Redesigning an antibody against mannose-6-phosphate isomerase

The target was mannose-6-phosphate isomerase from Pseudomonadota: MPHPMKLSRADWLRGPDRWRGHVDGARFGAGVTVLFYATETVGEGPKLHVHTYDEIFVIRQGRARFTIGDETIDAEEGDVLFGPANVPHKFVNLGPGRLDTVDIHHSPEWVQTNLE

The starting antibody Fv, numbered sequentially along each chain, was: VH: EVKLHQSGAELVNPGASVKISCKAPGYSSSLLILEWVKQRPGHGLEWIGEIAINIGVTNYNEKFKDKATFTADTSSNTAYMQLSSLTSDDSAVYYCAKYTFRYWGQGTTVTVSS VL: DIELTQSPSSMYASLGERVTITCKASQDIEEDLNWFQQKPGKSPKTLIYHATDLEDGVPSRFSGSGSGQDYSLIISSLEFEDMGIYYCLQDMSIPFTFGGGTKLELK

Predicted starting complex, target first:
């Protein structure tokens, strides 16, 4: 039976100015993995890639341009996007300022095939 | 500062088992994941696997799944690794490390007599 | 499994010299790459995590760089206490894997 638990930011965060890391569910018996992504740089973002599982993106701060399959979607703080399994996607910081996302992978492990 | 303390050196016979401990200081409601690493002279470092002490969830490197067994005692904040069916290939220094590998125990030398 | 190919396996360098050690991953590891120093008889000590982030208390002459599959550890001006063995580690995917190590010796 799954046990309640807390993983503190210090346990997955690398560097004081980075809100980047991942918490793979396999490490505590969960079926999802949480990725944290942030950048201060306009135009920066994950290159085109694909997963064999669904992904949900939560825009916590800033603005981003997503490419999901053939669709281009501009998103802002508070938006939630869905990236279906086996559909290539990427996003970039549109600015101004910082982009901060929480990306939920429907997998106990982060598995990624880079296409760019 | 997290200090990990491991049990002392072991000299064991082939075919026997050995159990190594790794104690983390302090008690916390935070998830404590301990990593186990093997180091043989000339073979570098190998990740054996990990255990989340407070919930008992384990992940093993497939190479070691029939060699190593992880257990934990949450009340003492201690992880254990049992190595079974020992051979000379198991003679090594074994480390525990905290998740992200930023804190390491002092190492436990296991010597399997020939 | 993700393989890390570390180069060189050993090297000699002079005090004050700039030293570069490389680590190549068999696939993109998204900067989940760590560097460690190990001195004889001691546990590994973290130098760099997340490819570029310097661990607290590590001298600023150490730096890390790289992305994707190609990563480097740089010592800008070698000091006597920098002798030892250096390892890279990927912690993106289990099983976590180490590079083969680089033994750094004084010339």
């Amino acid at each position: 039976m799954p046990h309640p638990m807390k993983l503190s930011r210090a346990d997955w965060l690398r560097g004081p100015d980075r809100w980047r890391g991942h918490v793979d569910g396999a490490r505590f018996g969960a079926g999802v993995t949480v990725l944290f992504y942030a950048t201060e740089t306009v135009g920066e973002g994950p290159k085109l890639h694909v997963h064999t599982y669904d992904e949900i993106f939560v825009i916590r701060q800033g603005r981003a341009r997503f490419t999901i399959g053939d669709e281009t979607i501009d998103a802002e703080e508070g938006d939630v996007l869905f990236g279906p399994a086996n559909v290539p996607h990427k996003f970039v910081n549109l600015g101004p300022g910082r982009l901060d996302t929480v990306d939920i992978h429907h997998s106990p492990e982060w598995v990624q095939t880079n296409l760019e | 500062e997290v200090k990990l303390h491991q049990s002392g050196a072991e000299l064991v016979n082939p075919g026997a088992s050995v159990k190594i401990s790794c104690k983390a200081p302090g008690y916390s409601s935070s998830l404590l994941i301990l990593e186990w690493v093997k180091q043989r002279p000339g073979h570098g470092l190998e990740w054996i696997g990990e255990i989340a002490i407070n919930i008992g969830v384990t992940n093993y490197n497939e190479k070691f799944k029939d060699k190593a067994t992880f257990t934990a005692d949450t009340s003492s904040n201690t992880a254990y690794m049992q190595l079974s069916s020992l051979t000379s290939d198991d003679s090594a220094v074994y480390y525990c490390a905290k998740y992200t590998f930023r804190y390491w125990g002092q190492g436990t030398t296991v010597t399997v007599s020939s | 499994d993700i393989e890390l190919t570390q180069s060189p396996s050993s090297m000699y360098a002079s005090l004050g010299e700039r030293v570069t050690i490389t680590c190549k991953a068999s696939q993109d590891i998204e900067e989940d790459l760590n560097w460690f120093q190990q001195k004889p008889g001691k546990s590994p000590k973290t130098l760099i995590y997340h490819a570029t982030d310097l661990e607290d208390g590590v001298p600023s002459r150490f730096s890390g760089s790289g992305s994707g599959q190609d990563y480097s550890l740089i010592i800008s001006s070698l000091e006597f206490e920098d002798m030892g063995i250096y390892y890279c580690l990927q912690d993106m995917s289990i099983p976590f894997t180490f590079g083969g190590g680089t033994k750094l010796e004084l010339k």

Every structure and effect described here was computed, with outcomes judged from the predicted interface and nothing measured.

Trial 1 made two swaps in the light chain, H to E at position 50 and D to W at position 91. The starting antibody had no reliable placement on the target, so neither old residue had known partners. The pair came out behind in the prediction and was dropped. The variant could not be placed with confidence either, leaving no contacts to explain the loss.

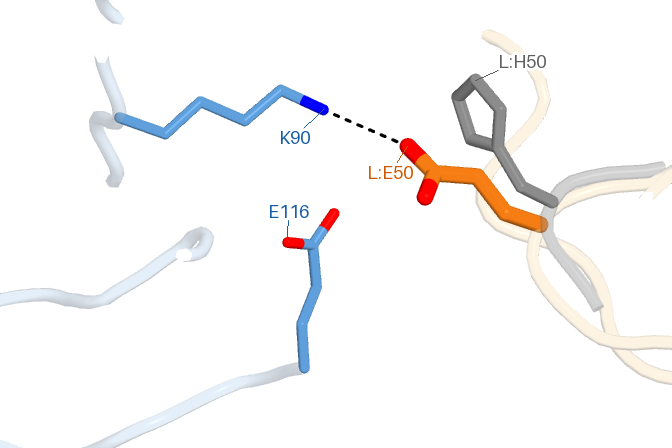
Light H to E at position 50 near target K90 and E116, with the old binder laid onto the new pose, the old side chain in gray, the new one in orange and target residues in blue. Only one of the repeated predictions is pictured each time, with dashes for its possible hydrogen bonds; the discussion ignores those that don't recur across predictions.

Trial 2 changed D to I at light position 28, in CDR-L1, where the aspartate's contacts were likewise unknown. This was a predicted gain, and the variant became the parent sequence, the base for further swaps. The antibody now had a defined pose, with light I28 just grazing target N114. So faint a contact explains little, and removing the negative charge may have mattered as much.

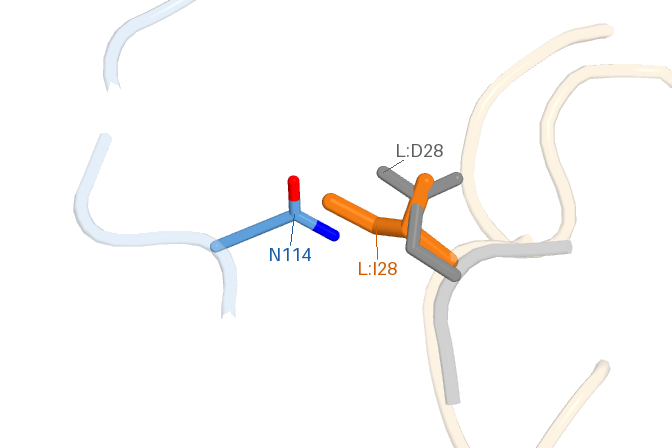
Light D to I at position 28, beside target N114.

Trial 3 swapped D to Y at light position 32, in the same loop. The aspartate had formed a salt bridge with target R14 and a hydrogen bond to target H22. The result was a predicted loss, so the aspartate stayed. With tyrosine, the pose became uncertain again. In this parent sequence, the charge pair may have been an anchor that the rest of the interface could not spare.

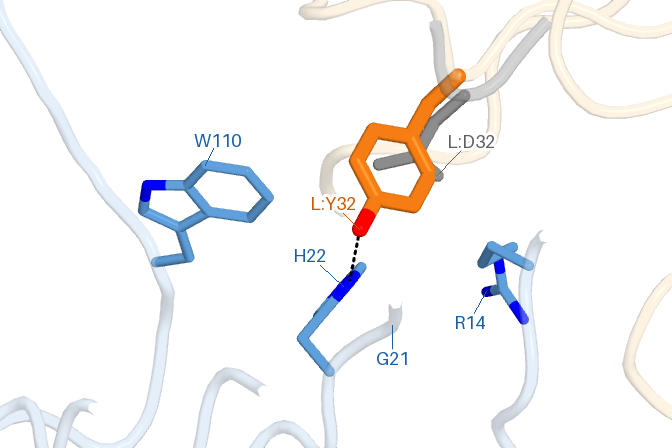
Light D to Y at position 32, with target R14, G21, H22 and W110.

Trial 4 combined L to D at heavy position 31, in CDR-H1, with N to S at heavy position 54, in CDR-H2. The leucine had rested against target M5 and L7, while the asparagine only brushed target P4. Together they came out ahead in the prediction, and both were kept. Heavy D31 formed a salt bridge with target K6, and heavy S54 hydrogen-bonded to the backbone of target P4. Heavy S30 also gained a backbone hydrogen bond with target K6, and heavy K98 paired with target D11, though heavy E35 lost its bridge to target R27. A better polar match to the target's N-terminal stretch probably helped, but neither swap can be credited alone.

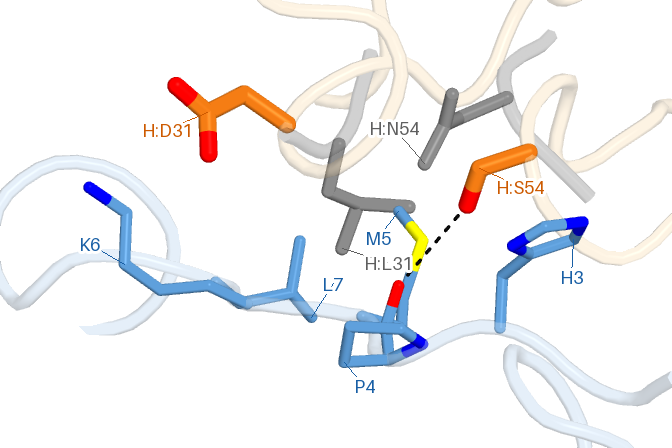
Heavy L to D at position 31 and N to S at position 54, along target H3 through L7.

Trial 5 changed Y to E at heavy position 99, in CDR-H3, where the ring had lain against target L7 and R27. It fell behind in the prediction and was discarded. The glutamate touched target A10 instead. Although heavy E35 regained its salt bridge, heavy K98 and T100 both lost hold of target D11. A likely reading is that the site suited a broad aromatic ring better than an added negative charge near that aspartate.

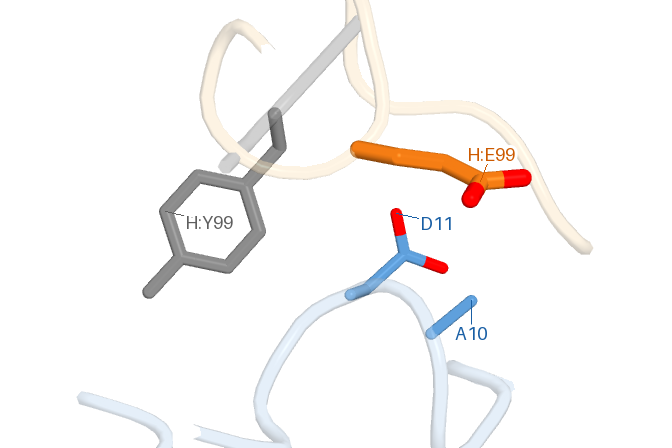
Heavy Y to E at position 99 near target A10 and D11, with the old binder laid onto the new pose.

Trial 6 swapped T to P at heavy position 100, where the threonine had packed against target D11. A predicted gain followed, and proline entered the parent sequence. It made only glancing contact with target D11, but heavy E35 recovered its bridge to target R27 and heavy Y99 hydrogen-bonded to target R14. Proline restricts the backbone, so the benefit may have come through the shape of the loop.

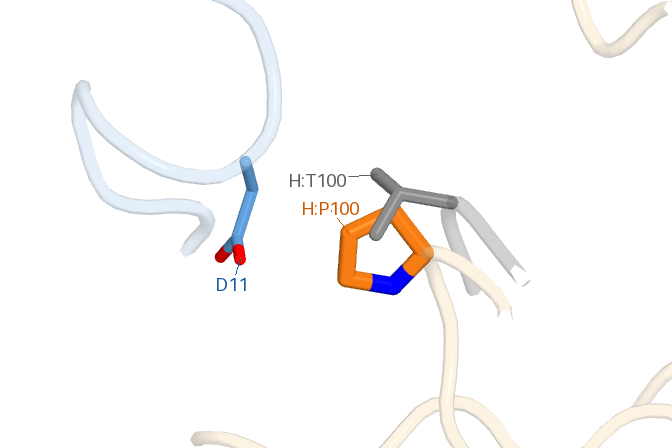
Heavy T to P at position 100, beside target D11.

Trial 7 made three swaps: L to N at heavy position 32, D to Y at light position 32, and P to R at light position 95, in CDR-L3. The leucine had grazed target M5, the aspartate had held target R14 and H22, and the proline had no consistent partner. The set came out ahead in the prediction, and all three were carried forward.

Heavy N32 made no lasting contact, light Y32 lay against target R14, G21, H22 and W110, and light R95 formed a salt bridge with target E109. Heavy S29 and S30 found new hydrogen bonds, while the heavy D31 salt bridge and heavy S54 hydrogen bond disappeared. The same tyrosine had been a predicted loss in trial 3, so its effect apparently depended on context. The accompanying swaps, or those kept in between, may have steadied the pose enough to accommodate a ring.

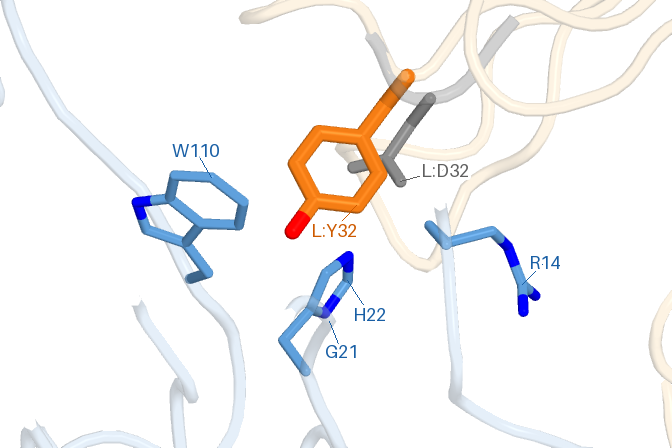
Light D to Y at position 32 among target R14, G21, H22 and W110, with the old binder laid onto the new pose.

Trial 8 paired S to L at heavy position 29 with I to E at light position 94. The serine had made backbone hydrogen bonds with target K6 and S8, and the isoleucine had touched target D24, A26, R27 and E109. The prediction was about level, and the parent sequence stood. Heavy L29 had no stable contact. Light E94 gained a salt bridge with target R27 and a hydrogen bond to the backbone of target D24, but sat near that aspartate's negative charge. Attraction, repulsion and lost bonds may have roughly cancelled.

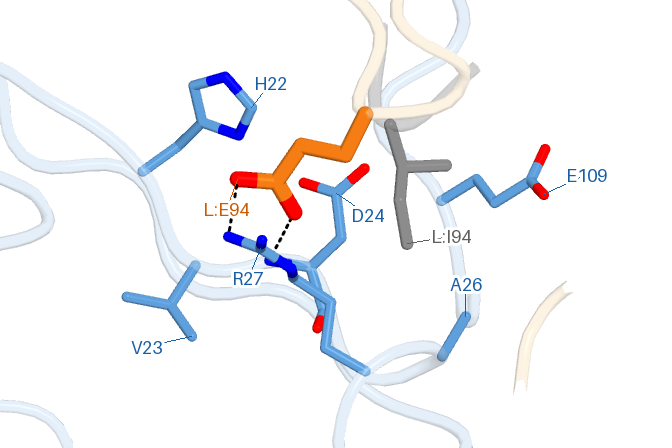
Light I to E at position 94, with target H22, D24, A26, R27 and E109.

Trial 9 changed P to S at heavy position 100, where the proline by then rested on target D11 and R14. The prediction hardly moved, and proline was retained. Serine hydrogen-bonded to target R14 and new packing appeared nearby, while heavy S29 and S30 lost their hydrogen bonds. This looked like an even trade, suggesting that proline's rigidity was not essential here.

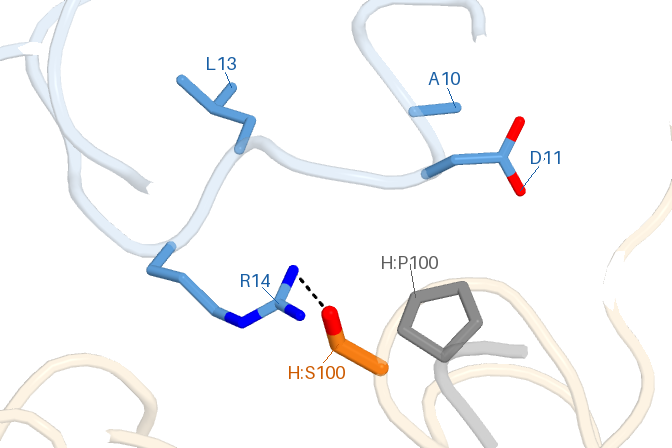
Heavy P to S at position 100, near target A10, D11, L13 and R14.

Trial 10 swapped I to V at heavy position 33, which had reached target M5, L7 and R27. It came out neither ahead nor behind in the prediction and was not kept. The shorter valine touched only target R27, which lost its contacts with heavy E35 and light F96. The contacts do not explain why this cost so little.

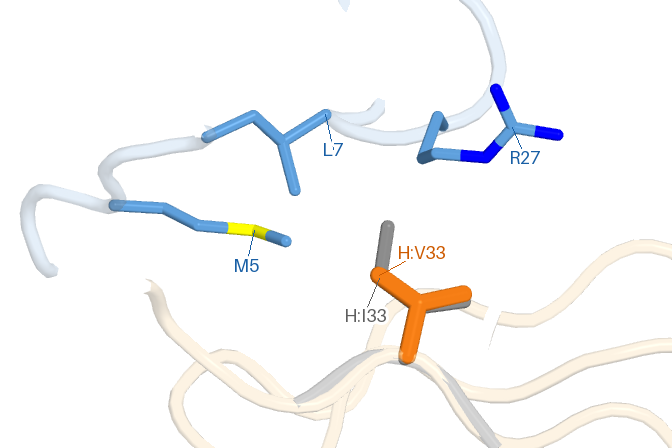
Heavy I to V at position 33, with target M5, L7 and R27.

Trial 11 changed Y to F at light position 32, removing the hydroxyl from the ring that met target R14, G21, H22 and W110. The predicted result was essentially a tie, so tyrosine remained. Phenylalanine kept the same neighbors, implying that the hydroxyl added little.

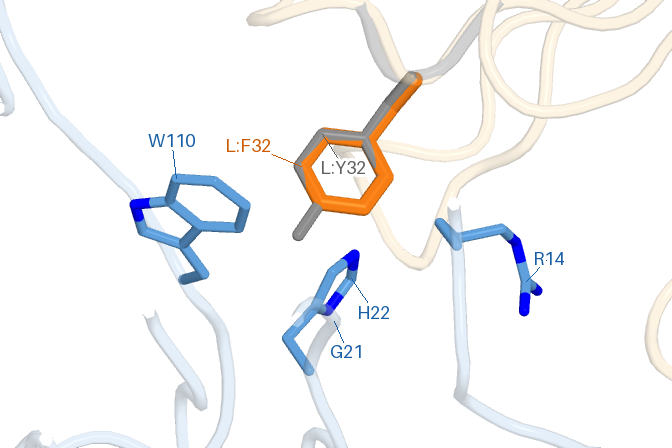
Light Y to F at position 32, among target R14, G21, H22 and W110.

Trial 12 combined Y to W at heavy position 99 with Y to R at light position 32. The heavy tyrosine had leaned on target D11 and R27, and the light one on the patch around target R14 and W110. There was no clear predicted gain or loss, and neither swap was adopted. Tryptophan extended its reach to target L7 and W12, while arginine lay against target R14 and W110 and hydrogen-bonded to target H22. Losses elsewhere, including the bridge from heavy K98 to target D11, may have offset the added packing.

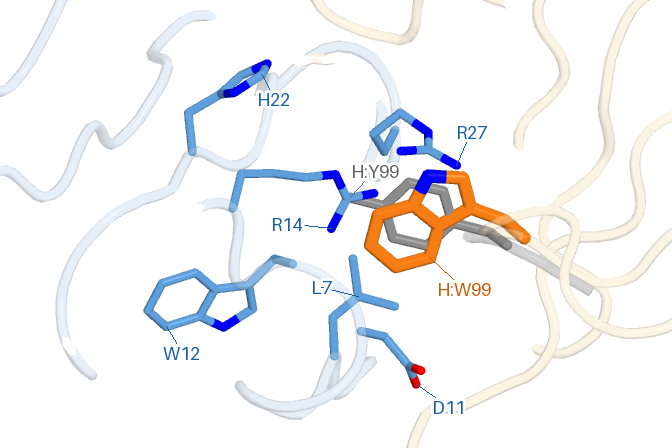
Heavy Y to W at position 99, with target L7, D11, W12 and R27 among the residues drawn.

Trial 13 swapped S to N at heavy position 29, the source of backbone hydrogen bonds to target K6 and S8. The variant ran about even in the prediction, and serine stayed. Asparagine preserved those bonds and added another to target S8. An extra hydrogen bond often just replaces one to water, which may be why it brought no benefit.

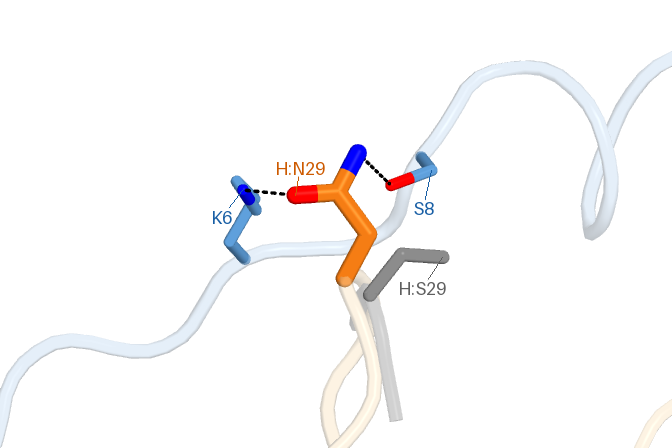
Heavy S to N at position 29, beside target K6 and S8.

Trial 14 brought together I to F at heavy position 55, E to Q at light position 30, and Y to R at light position 32. The isoleucine had nestled against target H3, M5 and F28. The glutamate had touched target W110 and hydrogen-bonded to target Q112, and the tyrosine had covered target R14, G21, H22 and W110. The predicted loss was large, and the set was rejected.

Heavy F55 kept the old partners and added target P2, light Q30 lost the hydrogen bond, and light R32 sat much as in trial 12. Heavy V57 and N59 lost their packing against target G29 and A26. The bulkier ring may have displaced CDR-H2, or the light chain may have tolerated arginine less well without the nearby glutamate. This trial could not separate those explanations.

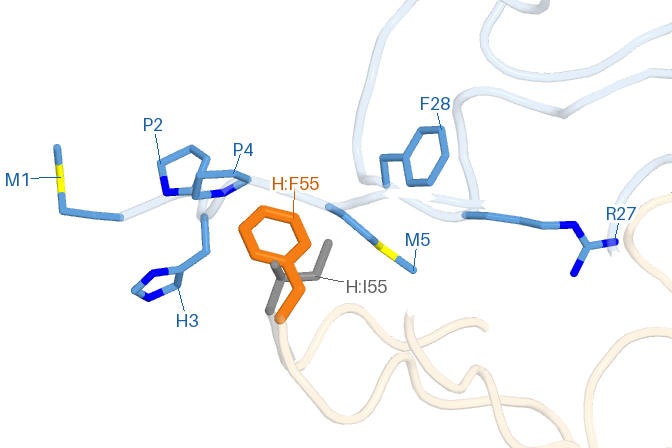
Heavy I to F at position 55, with target M1 through M5, R27 and F28.

Trial 15 changed D to G at light position 53, in CDR-L2, where the aspartate had touched target G15. Little changed in the predicted outcome, and the parent sequence was retained. Glycine made no persistent contact, but light E31 paired with target R20 and heavy Y99 hydrogen-bonded to target R14. The lost contact was probably minor or compensated.

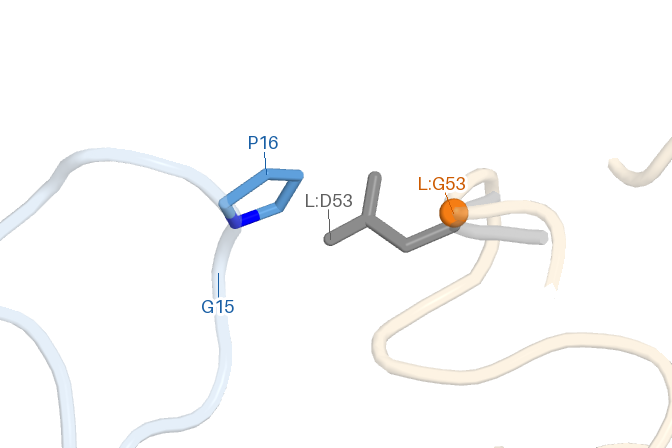
Light D to G at position 53, near target G15 and P16.

Trial 16 swapped S to T at heavy position 30, where serine had touched target L7 and hydrogen-bonded to target D11. It finished about level in the prediction and was set aside. Threonine held neither contact steadily, suggesting that this part of CDR-H1 contributed only modestly.

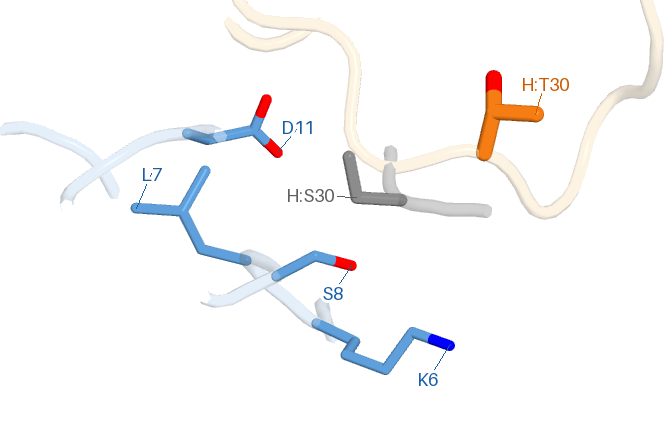
Heavy S to T at position 30, with target K6, L7, S8 and D11.

The best design was the parent sequence established in trial 7, which came out far ahead of the start in the prediction and had a confidently modelled interface. It carried the new residues heavy D31, N32, S54 and P100, and light I28, Y32 and R95.

Its sequence was: VH: EVKLHQSGAELVNPGASVKISCKAPGYSSSDNILEWVKQRPGHGLEWIGEIAISIGVTNYNEKFKDKATFTADTSSNTAYMQLSSLTSDDSAVYYCAKYPFRYWGQGTTVTVSS VL: DIELTQSPSSMYASLGERVTITCKASQIIEEYLNWFQQKPGKSPKTLIYHATDLEDGVPSRFSGSGSGQDYSLIISSLEFEDMGIYYCLQDMSIRFTFGGGTKLELK

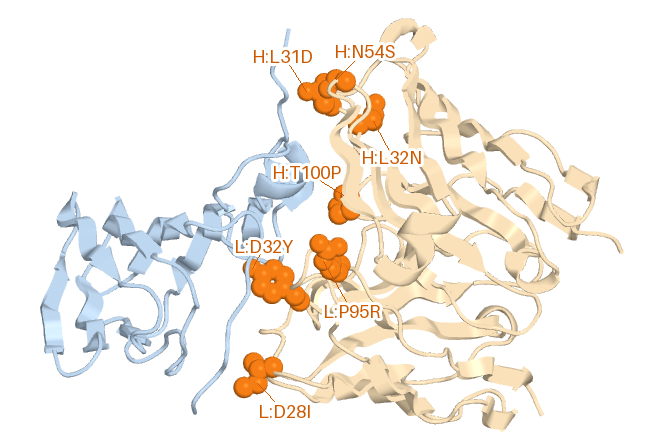
The whole final complex, with the target in pale blue, the binder in pale orange and side chains that differ from the start as orange spheres.

Against this target, the predictions favored complementary charges surrounded by close packing. In the best model, acidic heavy E35 and E50 met target R27, and light D91 met target R14, while basic heavy K98 and light R95 met target D11 and E109, respectively. None of these positions was tested alone. Aliphatic heavy I33, I55 and V57 covered the patch around target M5, L7 and F28, and isoleucine was preferred to aspartate at light position 28.

The predictions also favored an aromatic ring at heavy position 99 and proline or serine at heavy position 100. Light position 32 accepted a large side chain against target R14 and W110, though only once other swaps were present. Heavy positions 29 and 30 and light position 53 tolerated the changes tried. The things to avoid were glutamate at heavy position 99, light E50 with W91 in the starting sequence, and above all the combination of heavy F55 with light Q30 and R32.